The target was an LXG domain-containing protein: MKKKADLGHYLQTITDILQATEDMGGNLNSYFDLANGVATDKKELSADQYAQIQESFSQGIEVYQQNMAKLEKISAPVAIIGPHKQLVKAYRDFVAGCEKMHASIDYSGQKIDGPAFKESEQEQSDAMDHVNAHIGRIMQRVG

The starting nanobody, numbered sequentially along its chain, was: QVQLVESGGGLVQPGRSLRLSCAASGYDISLVIMAWYRQAPGKQRELVASINFYGSTDYADSVKGRFTISRDNGKNTVYLQMNSLKPEDTAVYYCNVENSDYWGQGTQVTVSS

Predicted complex (target, then binder):
């Protein structure tokens, strides 16, 4: 089968992935706030609240992993293959940060490693800063 | 090209309010930790407020309850609503991606009788 790298389709796909990433982040806001309250203010949460955070963070990571798989499979136009590979690596680093945040929470023990939780938050942001930069390089080359 | 443009500063009397804006182009501010910093003459730049990927906010103790950070993802803009301003709030205010080197020109806020 011939696959034709189409810049319009490529850019639309990248835009849709970033929108889905942003939307899921917003959906996790209340669960992040609960976990952050434990990590920074030593608040206590119920077993049911820990279960809700666990389910929601797991669902978020699954969505991000699906986005990563889409990025790994899409055909990039020849002119931007390099920046595209860097974009994929940055997105993978974002997913790893999310997995680290999830792992910083001992759900059954009802404890959060506060320093690890906050470090993973920064790692997510740093990775997405790199995603932004590589998108900028892509746009510069195609413009 | 990434651009962060602060605006909304000015000279105001104590007790008044200002709203600062940080408009971004070439950069999706919703995906990162965005922050407002300020620097008064002769002092180090200090973190004032931040908003993260999840929409969660954090504030320096000196401004908590008076300042509110928010964002409008549709306009790719971050705001700082500053209420009950005090002379101690006088500074150049900058928006930035936390732990990055992206700095705008800043906007001057002067609170004086």
């Amino acid at each position: 089968m011939k696959k034709k790298a189409d810049l319009g389709h490529y850019l639309q796909t990248i835009t849709d992935i970033l929108q889905a990433t942003e939307d899921m982040g917003g959906n996790l806001n209340s669960y992040f706030d609960l976990a952050n309250g434990v990590a920074t203010d030593k608040k206590e949460l119920s077993a049911d609240q820990y279960a809700q955070i666990q389910e929601s963070f797991s669902q978020g990571i699954e969505v991000y992993q699906q986005n990563m798989a889409k990025l790994e499979k899409i055909s990039a136009p020849v002119a931007i293959i390099g920046p595209h590979k860097q974009l994929v690596k940055a997105y993978r680093d974002f997913v790893a940060g999310c997995e680290k945040m999830h792992a910083s929470i001992d759900y059954s023990g009802q404890k959060i490693d506060g320093p690890a939780f906050k470090e993973s938050e920064q790692e997510q942001s740093d990775a997405m800063d790199h995603v932004n930069a590589h998108i900028g390089r892509i746009m510069q080359r195609v413009g | 090209q990434v651009q962060l443009v602060e605006s909304g500063g000015g000279l105001v009397q104590p007790g008044r309010s200002l709203r600062l804006s940080c408009a971004a182009s070439g950069y999706d501010i919703s995906l990162v930790i965005m922050a407002w910093y300020r620097q008064a003459p002769g002092k180090q730049r200090e973190l004032v407020a931040s908003i993260n990927f999840y929409g969660s906010t954090d504030y320096a103790d000196s401004v908590k309850g008076r300042f509110t950070i928010s964002r409008d993802n549709g306009k790719n803009t971050v705001y700082l609503q500053m209420n009950s301003l005090k002379p101690e709030d006088t500074a150049v205010y900058y928006c930035n991606v936390e732990n990055s080197d992206y700095w705008g020109q800043g906007t001057q806020v002067t609170v004086s009788s």

All structures and binding changes described here were computed, and none was checked by experiment.

Assuming the binder acquired Y54->F and E98->G, the complex was predicted to be far less stable. In CDR2, Y54 had nestled against target G25, L28, F32, M101 and Q124, hydrogen-bonding to Q124 and, through its backbone, to N29. E98 in CDR3 had only grazed target Q122 and D126. Phenylalanine lacks the tyrosine hydroxyl, a plausible cost, but the variant gave no reliable structure to inspect. The starting design remained the incumbent.

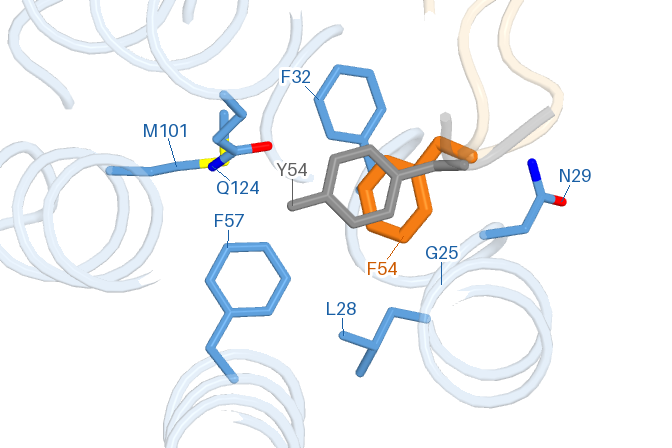
Y54->F overlaid on the earlier pose near target F32 and Q124, with the old side chain gray, the new one orange and target residues blue. Throughout, dashed lines are the polar contacts of just the one model drawn; the discussion ignores those that don't recur across predictions.

The next step considered D28->L with Y54->F, and predicted affinity fell far below the incumbent's. Leucine removed a CDR1 negative charge lying near target E22, yet the binder could not be placed with confidence. Suspicion fell on the substitution shared with the previous step, which took away the hydroxyl at position 54.

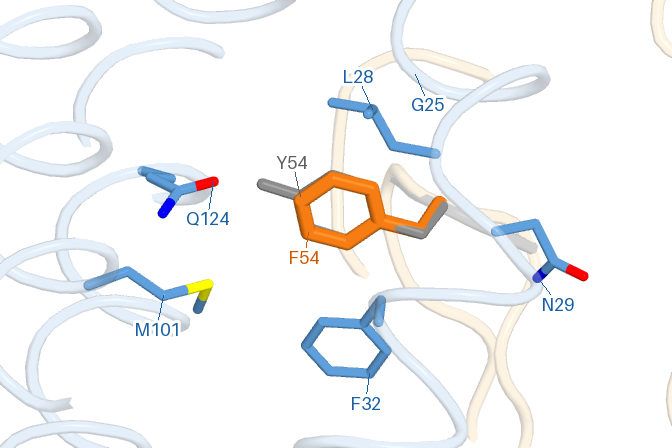
Y54->F among target L28, N29, F32 and Q124.

When it came to L31->W and E98->W, modelled binding got much worse. L31 in CDR1 had rested against target E22 and M128, where a bulky indole may not have fitted. No dependable pose emerged, and the second tryptophan could also have contributed.

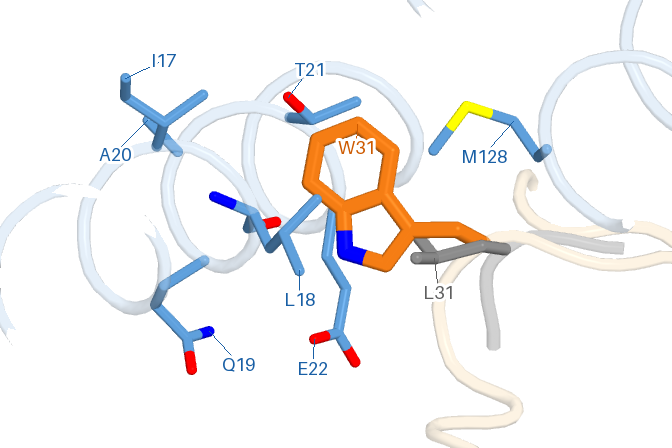
L31->W overlaid on the earlier pose near target T21, E22 and M128.

Applied to the starting binder, D28->S and E98->L were predicted to be beneficial, and this variant became the incumbent. S28 kept the backbone hydrogen bond to target N132 while shedding the charge near target E22, probably easing a repulsion. L98 only brushed target Q122, but its neighbour N99 gained a hydrogen bond to that residue. Either substitution could have supplied the gain.

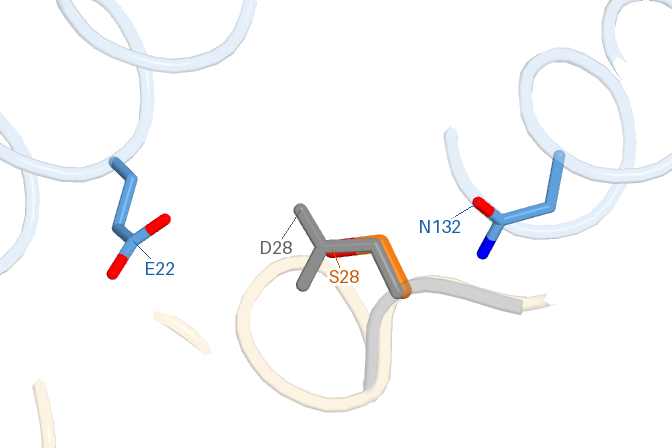
D28->S beside target E22 and N132.

The variant carrying F53->Q and N99->G showed increased computed affinity and took over as incumbent. F53 in CDR2 had leaned on target T21, G25, Y64 and F94. Q53 instead hydrogen-bonded to target Q124 and the backbone of E121, exchanging aromatic packing for polar contacts suited to an amide.

In CDR3, G99 gave up the hydrogen bond to target Q122, but the backbone of L98 formed one, perhaps helped by glycine's flexibility. Binder L31 also gained contact with target T21, and binder I33 with target Q122, so the changes reached beyond the substituted sites.

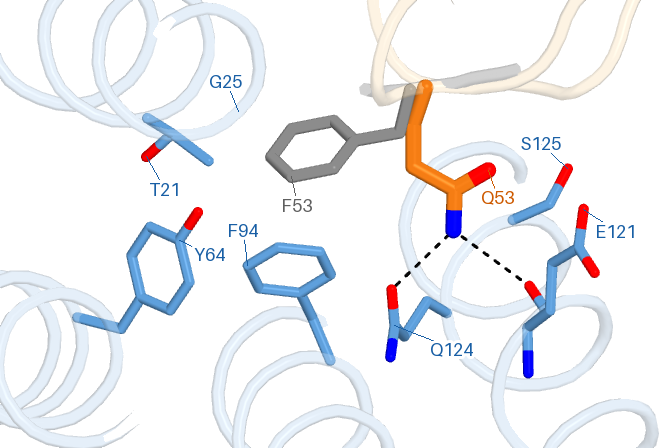
F53->Q with target Y64, F94, E121 and Q124.

For S28->I with L98->E, the computed verdict was beneficial, and both were carried forward. Position 28 still bonded to target N132 and position 98 to target Q122, each through the binder's backbone, while framework N73 lost its hydrogen bond to target E22. These contacts did not explain the gain. Position 98 had now returned to its original glutamate.

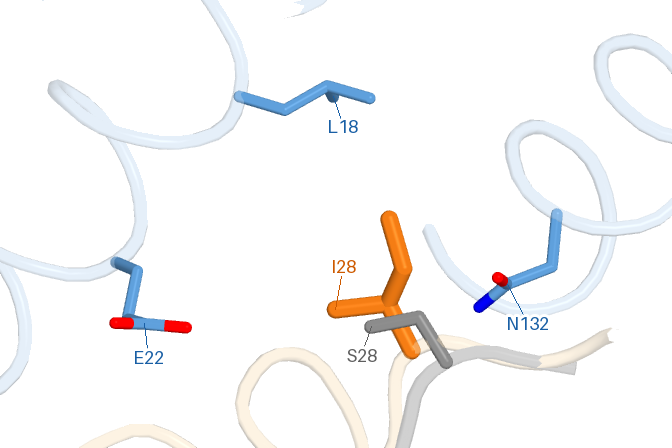
S28->I near target L18, E22 and N132.

Supposing this new incumbent took on V32->N and Y54->K, the complex was expected to be much less stable. V32 in CDR1 had sat against target S125 and M128. The pair put a polar amide beside that methionine and a charge into the largely nonpolar site of Y54. Both were plausibly costly, though no trustworthy pose was obtained.

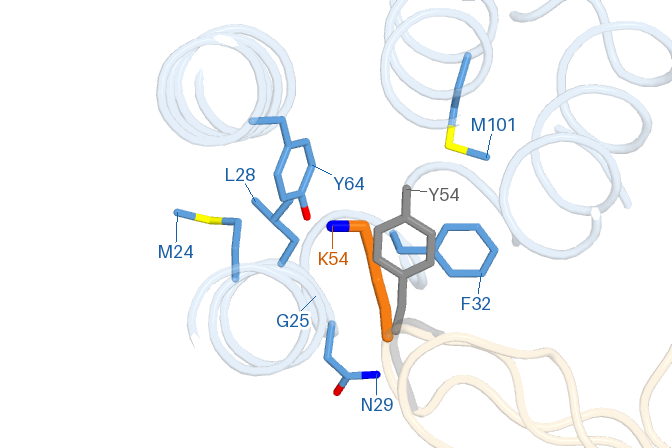
Y54->K overlaid on the earlier pose near target L28, F32 and M101.

Next came I28->N with Y54->T, which sharply lowered predicted affinity and left the binding geometry unresolved. Asparagine could in principle have kept the backbone bond from position 28 to target N132. Threonine seemed the likelier problem: it has a hydroxyl, but lacks the ring and reach with which Y54 had met target F32, M101 and Q124.

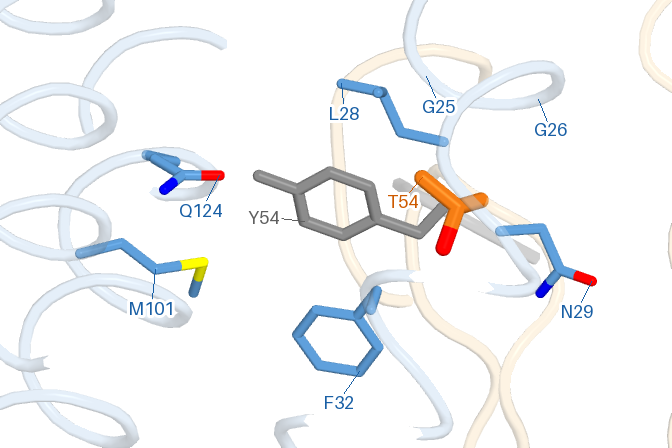
Y54->T overlaid on the earlier pose near target F32, M101 and Q124.

As for S30->I and Q53->V, binding got far worse in the prediction, with no credible placement of the binder. S30 in CDR1 had hydrogen-bonded to target E22, and Q53 to target E121 and Q124. Hydrocarbon side chains cannot make such bonds, so the pair probably removed polar anchors from two parts of the site at once.

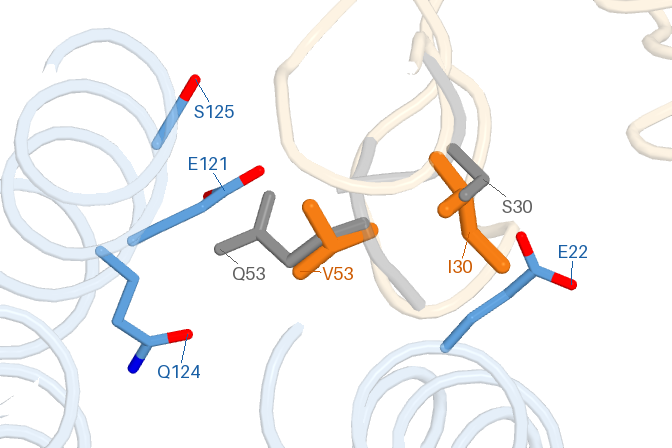
Q53->V and S30->I overlaid on the earlier pose near target E22, E121 and Q124.

Introduced into the incumbent, I28->T and I33->V were predicted to be strongly detrimental. T28 retained the backbone bond to target N132. In CDR1, I33 had spanned target E121, Q122 and S125, whereas V33, one carbon smaller, kept only the packing and backbone bond with S125. That lost coverage may have mattered, and the return of the bond between binder N73 and target E22 did not rescue the variant.

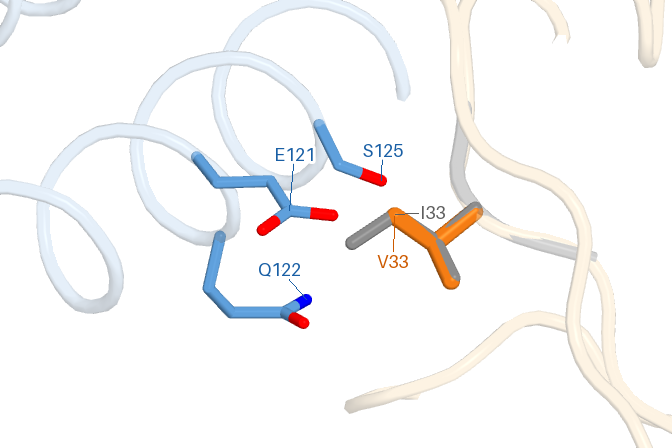
I33->V beside target E121, Q122 and S125.

The variant with N52->I and Y54->W had greatly decreased modelled affinity and no convincing pose. An isoleucine side chain could not replace the hydrogen bond from CDR2 residue N52 to target E121. Tryptophan kept position 54 aromatic, but its larger ring system may have fitted poorly between target G25 and F32.

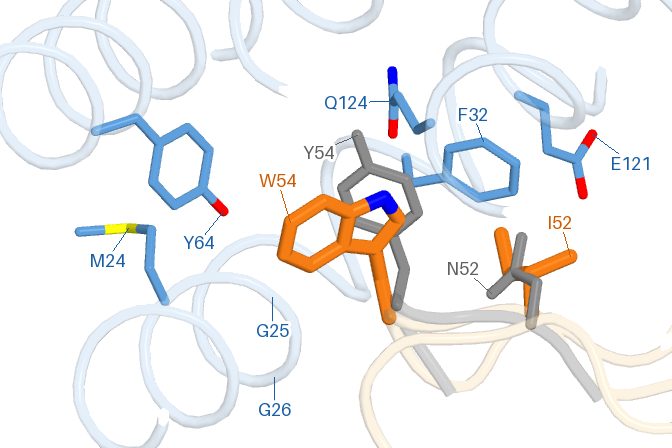
Y54->W and N52->I overlaid on the earlier pose near target G25, F32 and E121.

When S30->V and V32->I were evaluated, the predicted verdict was heavily detrimental. V30 still touched target E22 but no longer hydrogen-bonded to it, and gained a backbone bond to target N132. I32 stayed on target M128 while trading S125 for D129. The missing serine hydroxyl, the extra bulk at position 32, or both could have been responsible.

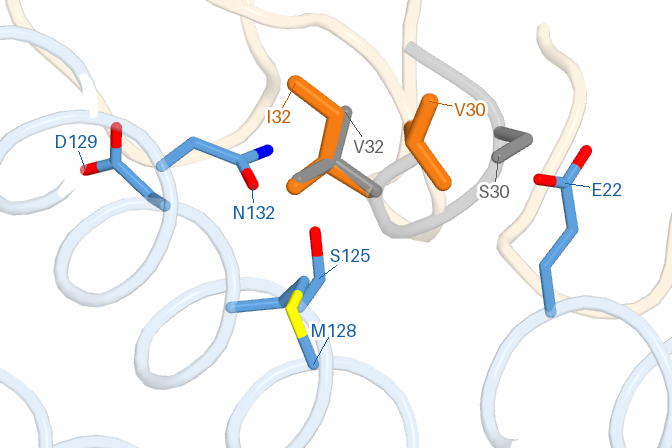
V32->I and S30->V with target E22, S125, M128 and D129.

With I28->Y and I33->P in the binder, the complex was computed to be far less stable, and its arrangement was uncertain. Proline lacks an amide hydrogen and constrains the chain, so it may have disrupted both the packing of I33 and its backbone bond to target S125. Any effect of the large tyrosine could not be separated out.

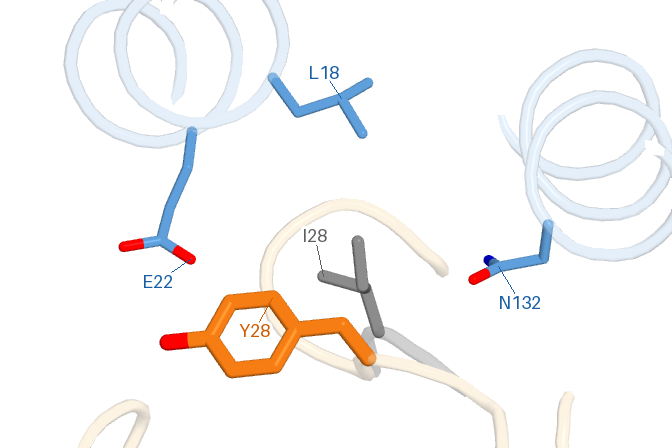
I28->Y overlaid on the earlier pose near target L18, E22 and N132.

Another step considered Y27->E and G99->E; relative to the incumbent, expected affinity dropped steeply. Y27 in CDR1 had lain against target D129 and N132 and hydrogen-bonded to D129. The binder shifted, neither new glutamate held a lasting contact, and E98 lost its backbone bond to target Q122. Repulsion from this acidic surface was a reasonable explanation.

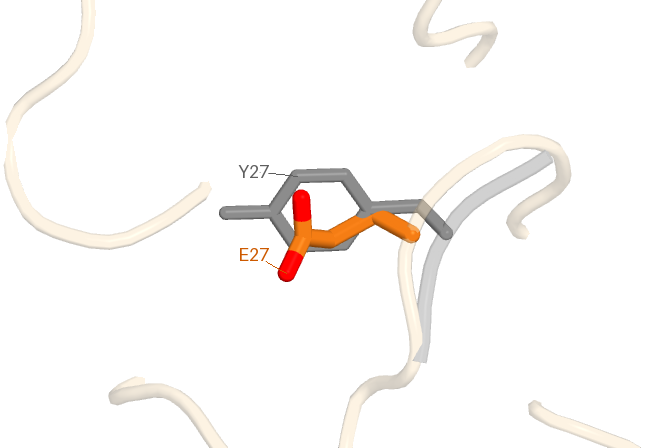
Y27->E with the old binder overlaid on the new pose and no target residue near enough to draw.

When it came to L31->I and Y54->E, predicted binding worsened greatly, and no pose could be trusted. Isoleucine moved the branch point of a side chain that had fitted against target T21, E22 and M128. Glutamate brought a charge to the site lined by target L28, F32 and M101, where shedding its water would probably have been expensive.

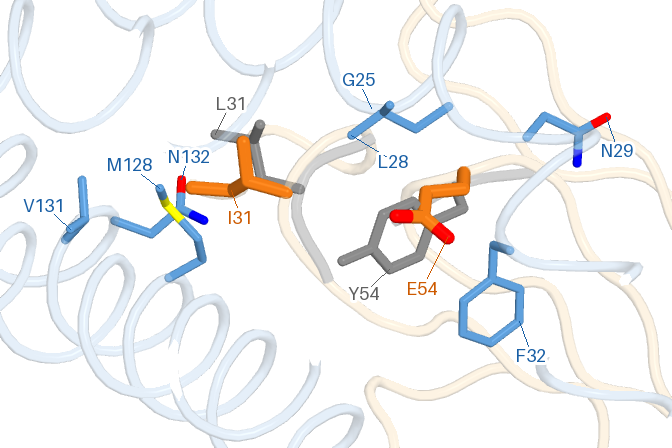
Y54->E and L31->I overlaid on the earlier pose near target L28, F32 and M128.

Applied together, V32->I and N52->K were predicted to harm binding severely. Lysine might have paired with target E121, but it only skimmed E121 and the like-charged target K118, and the hydrogen bond made by N52 was gone. I32 again traded target S125 for D129. In the shifted pose, binder Y27 left target D129 for L18, and binder V2 reached target D129 and N132. The new contacts evidently did not compensate.

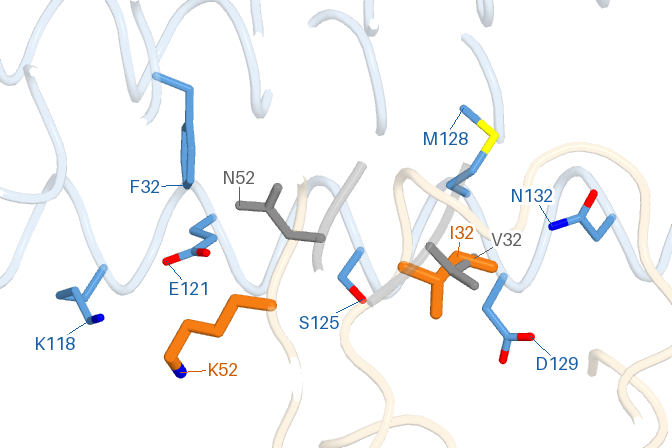
V32->I and N52->K with target K118, E121, M128 and D129.

A variant bearing V32->I and Y54->V had much lower computed affinity than the incumbent, with no well-defined binding mode. Valine kept position 54 hydrophobic but offered neither tyrosine's reach nor a hydroxyl for target Q124. Because V32->I had appeared in other poorly ranked pairs, valine could not take all the blame.

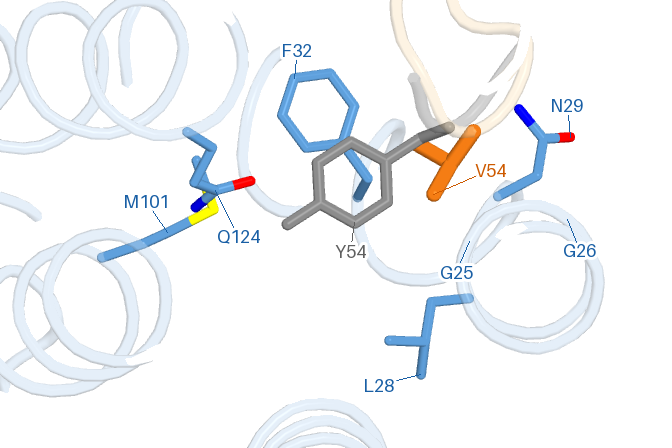
Y54->V overlaid on the earlier pose near target L28, F32 and Q124.

For Y27->A with Y54->G, the modelled verdict was strongly detrimental, and the binder's position could not be established. Both tyrosines lost their rings and hydroxyls, presumably stripping away packing and hydrogen bonds around target D129 and Q124 together.

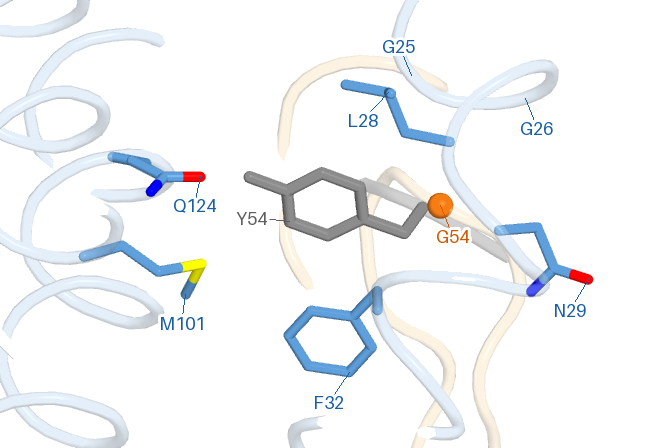
Y54->G overlaid on the earlier pose near target F32, M101 and Q124.

The best design overall was the incumbent from the sixth step, which carried the net substitutions D28->I, F53->Q and N99->G. It had a confidently modelled interface and was predicted to bind far better than the start: QVQLVESGGGLVQPGRSLRLSCAASGYIISLVIMAWYRQAPGKQRELVASINQYGSTDYADSVKGRFTISRDNGKNTVYLQMNSLKPEDTAVYYCNVEGSDYWGQGTQVTVSS

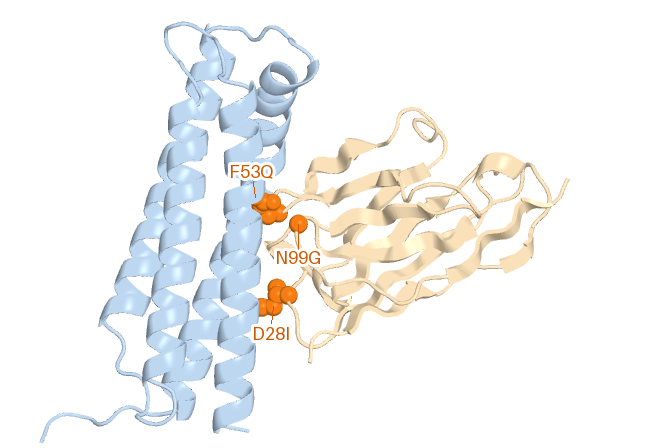
The final complex, with the target pale blue, the binder pale orange and side chains that differ from the start as orange spheres.

The predictions favored a binder that gripped this helical, acidic site mainly through CDR1 and CDR2. In CDR2, they favored tyrosine at 54 against target L28, F32, M101 and Q124, with amides at 52 and 53 to hydrogen-bond with target E121 and Q124. Every variant that replaced Y54 fared far worse, although each carried a second substitution. Binder S56, never varied, added contacts with target F32 and D33.

In CDR1, they favored tyrosine at 27 for target D129, serine at 30 for target E22, and closely fitted aliphatic side chains, L31, V32 and I33, around target M128 and S125. Binder positions 28 and 98 bonded through their backbones and accepted more than one side chain, while glycine sufficed at 99.

The predictions disfavored pairs that put new acidic residues near the target's carboxylates, replaced hydrogen-bonding side chains with hydrocarbons, or reshaped positions 31 to 33, even by one carbon. Since substitutions always came in pairs, each preference for a single position remained an inference.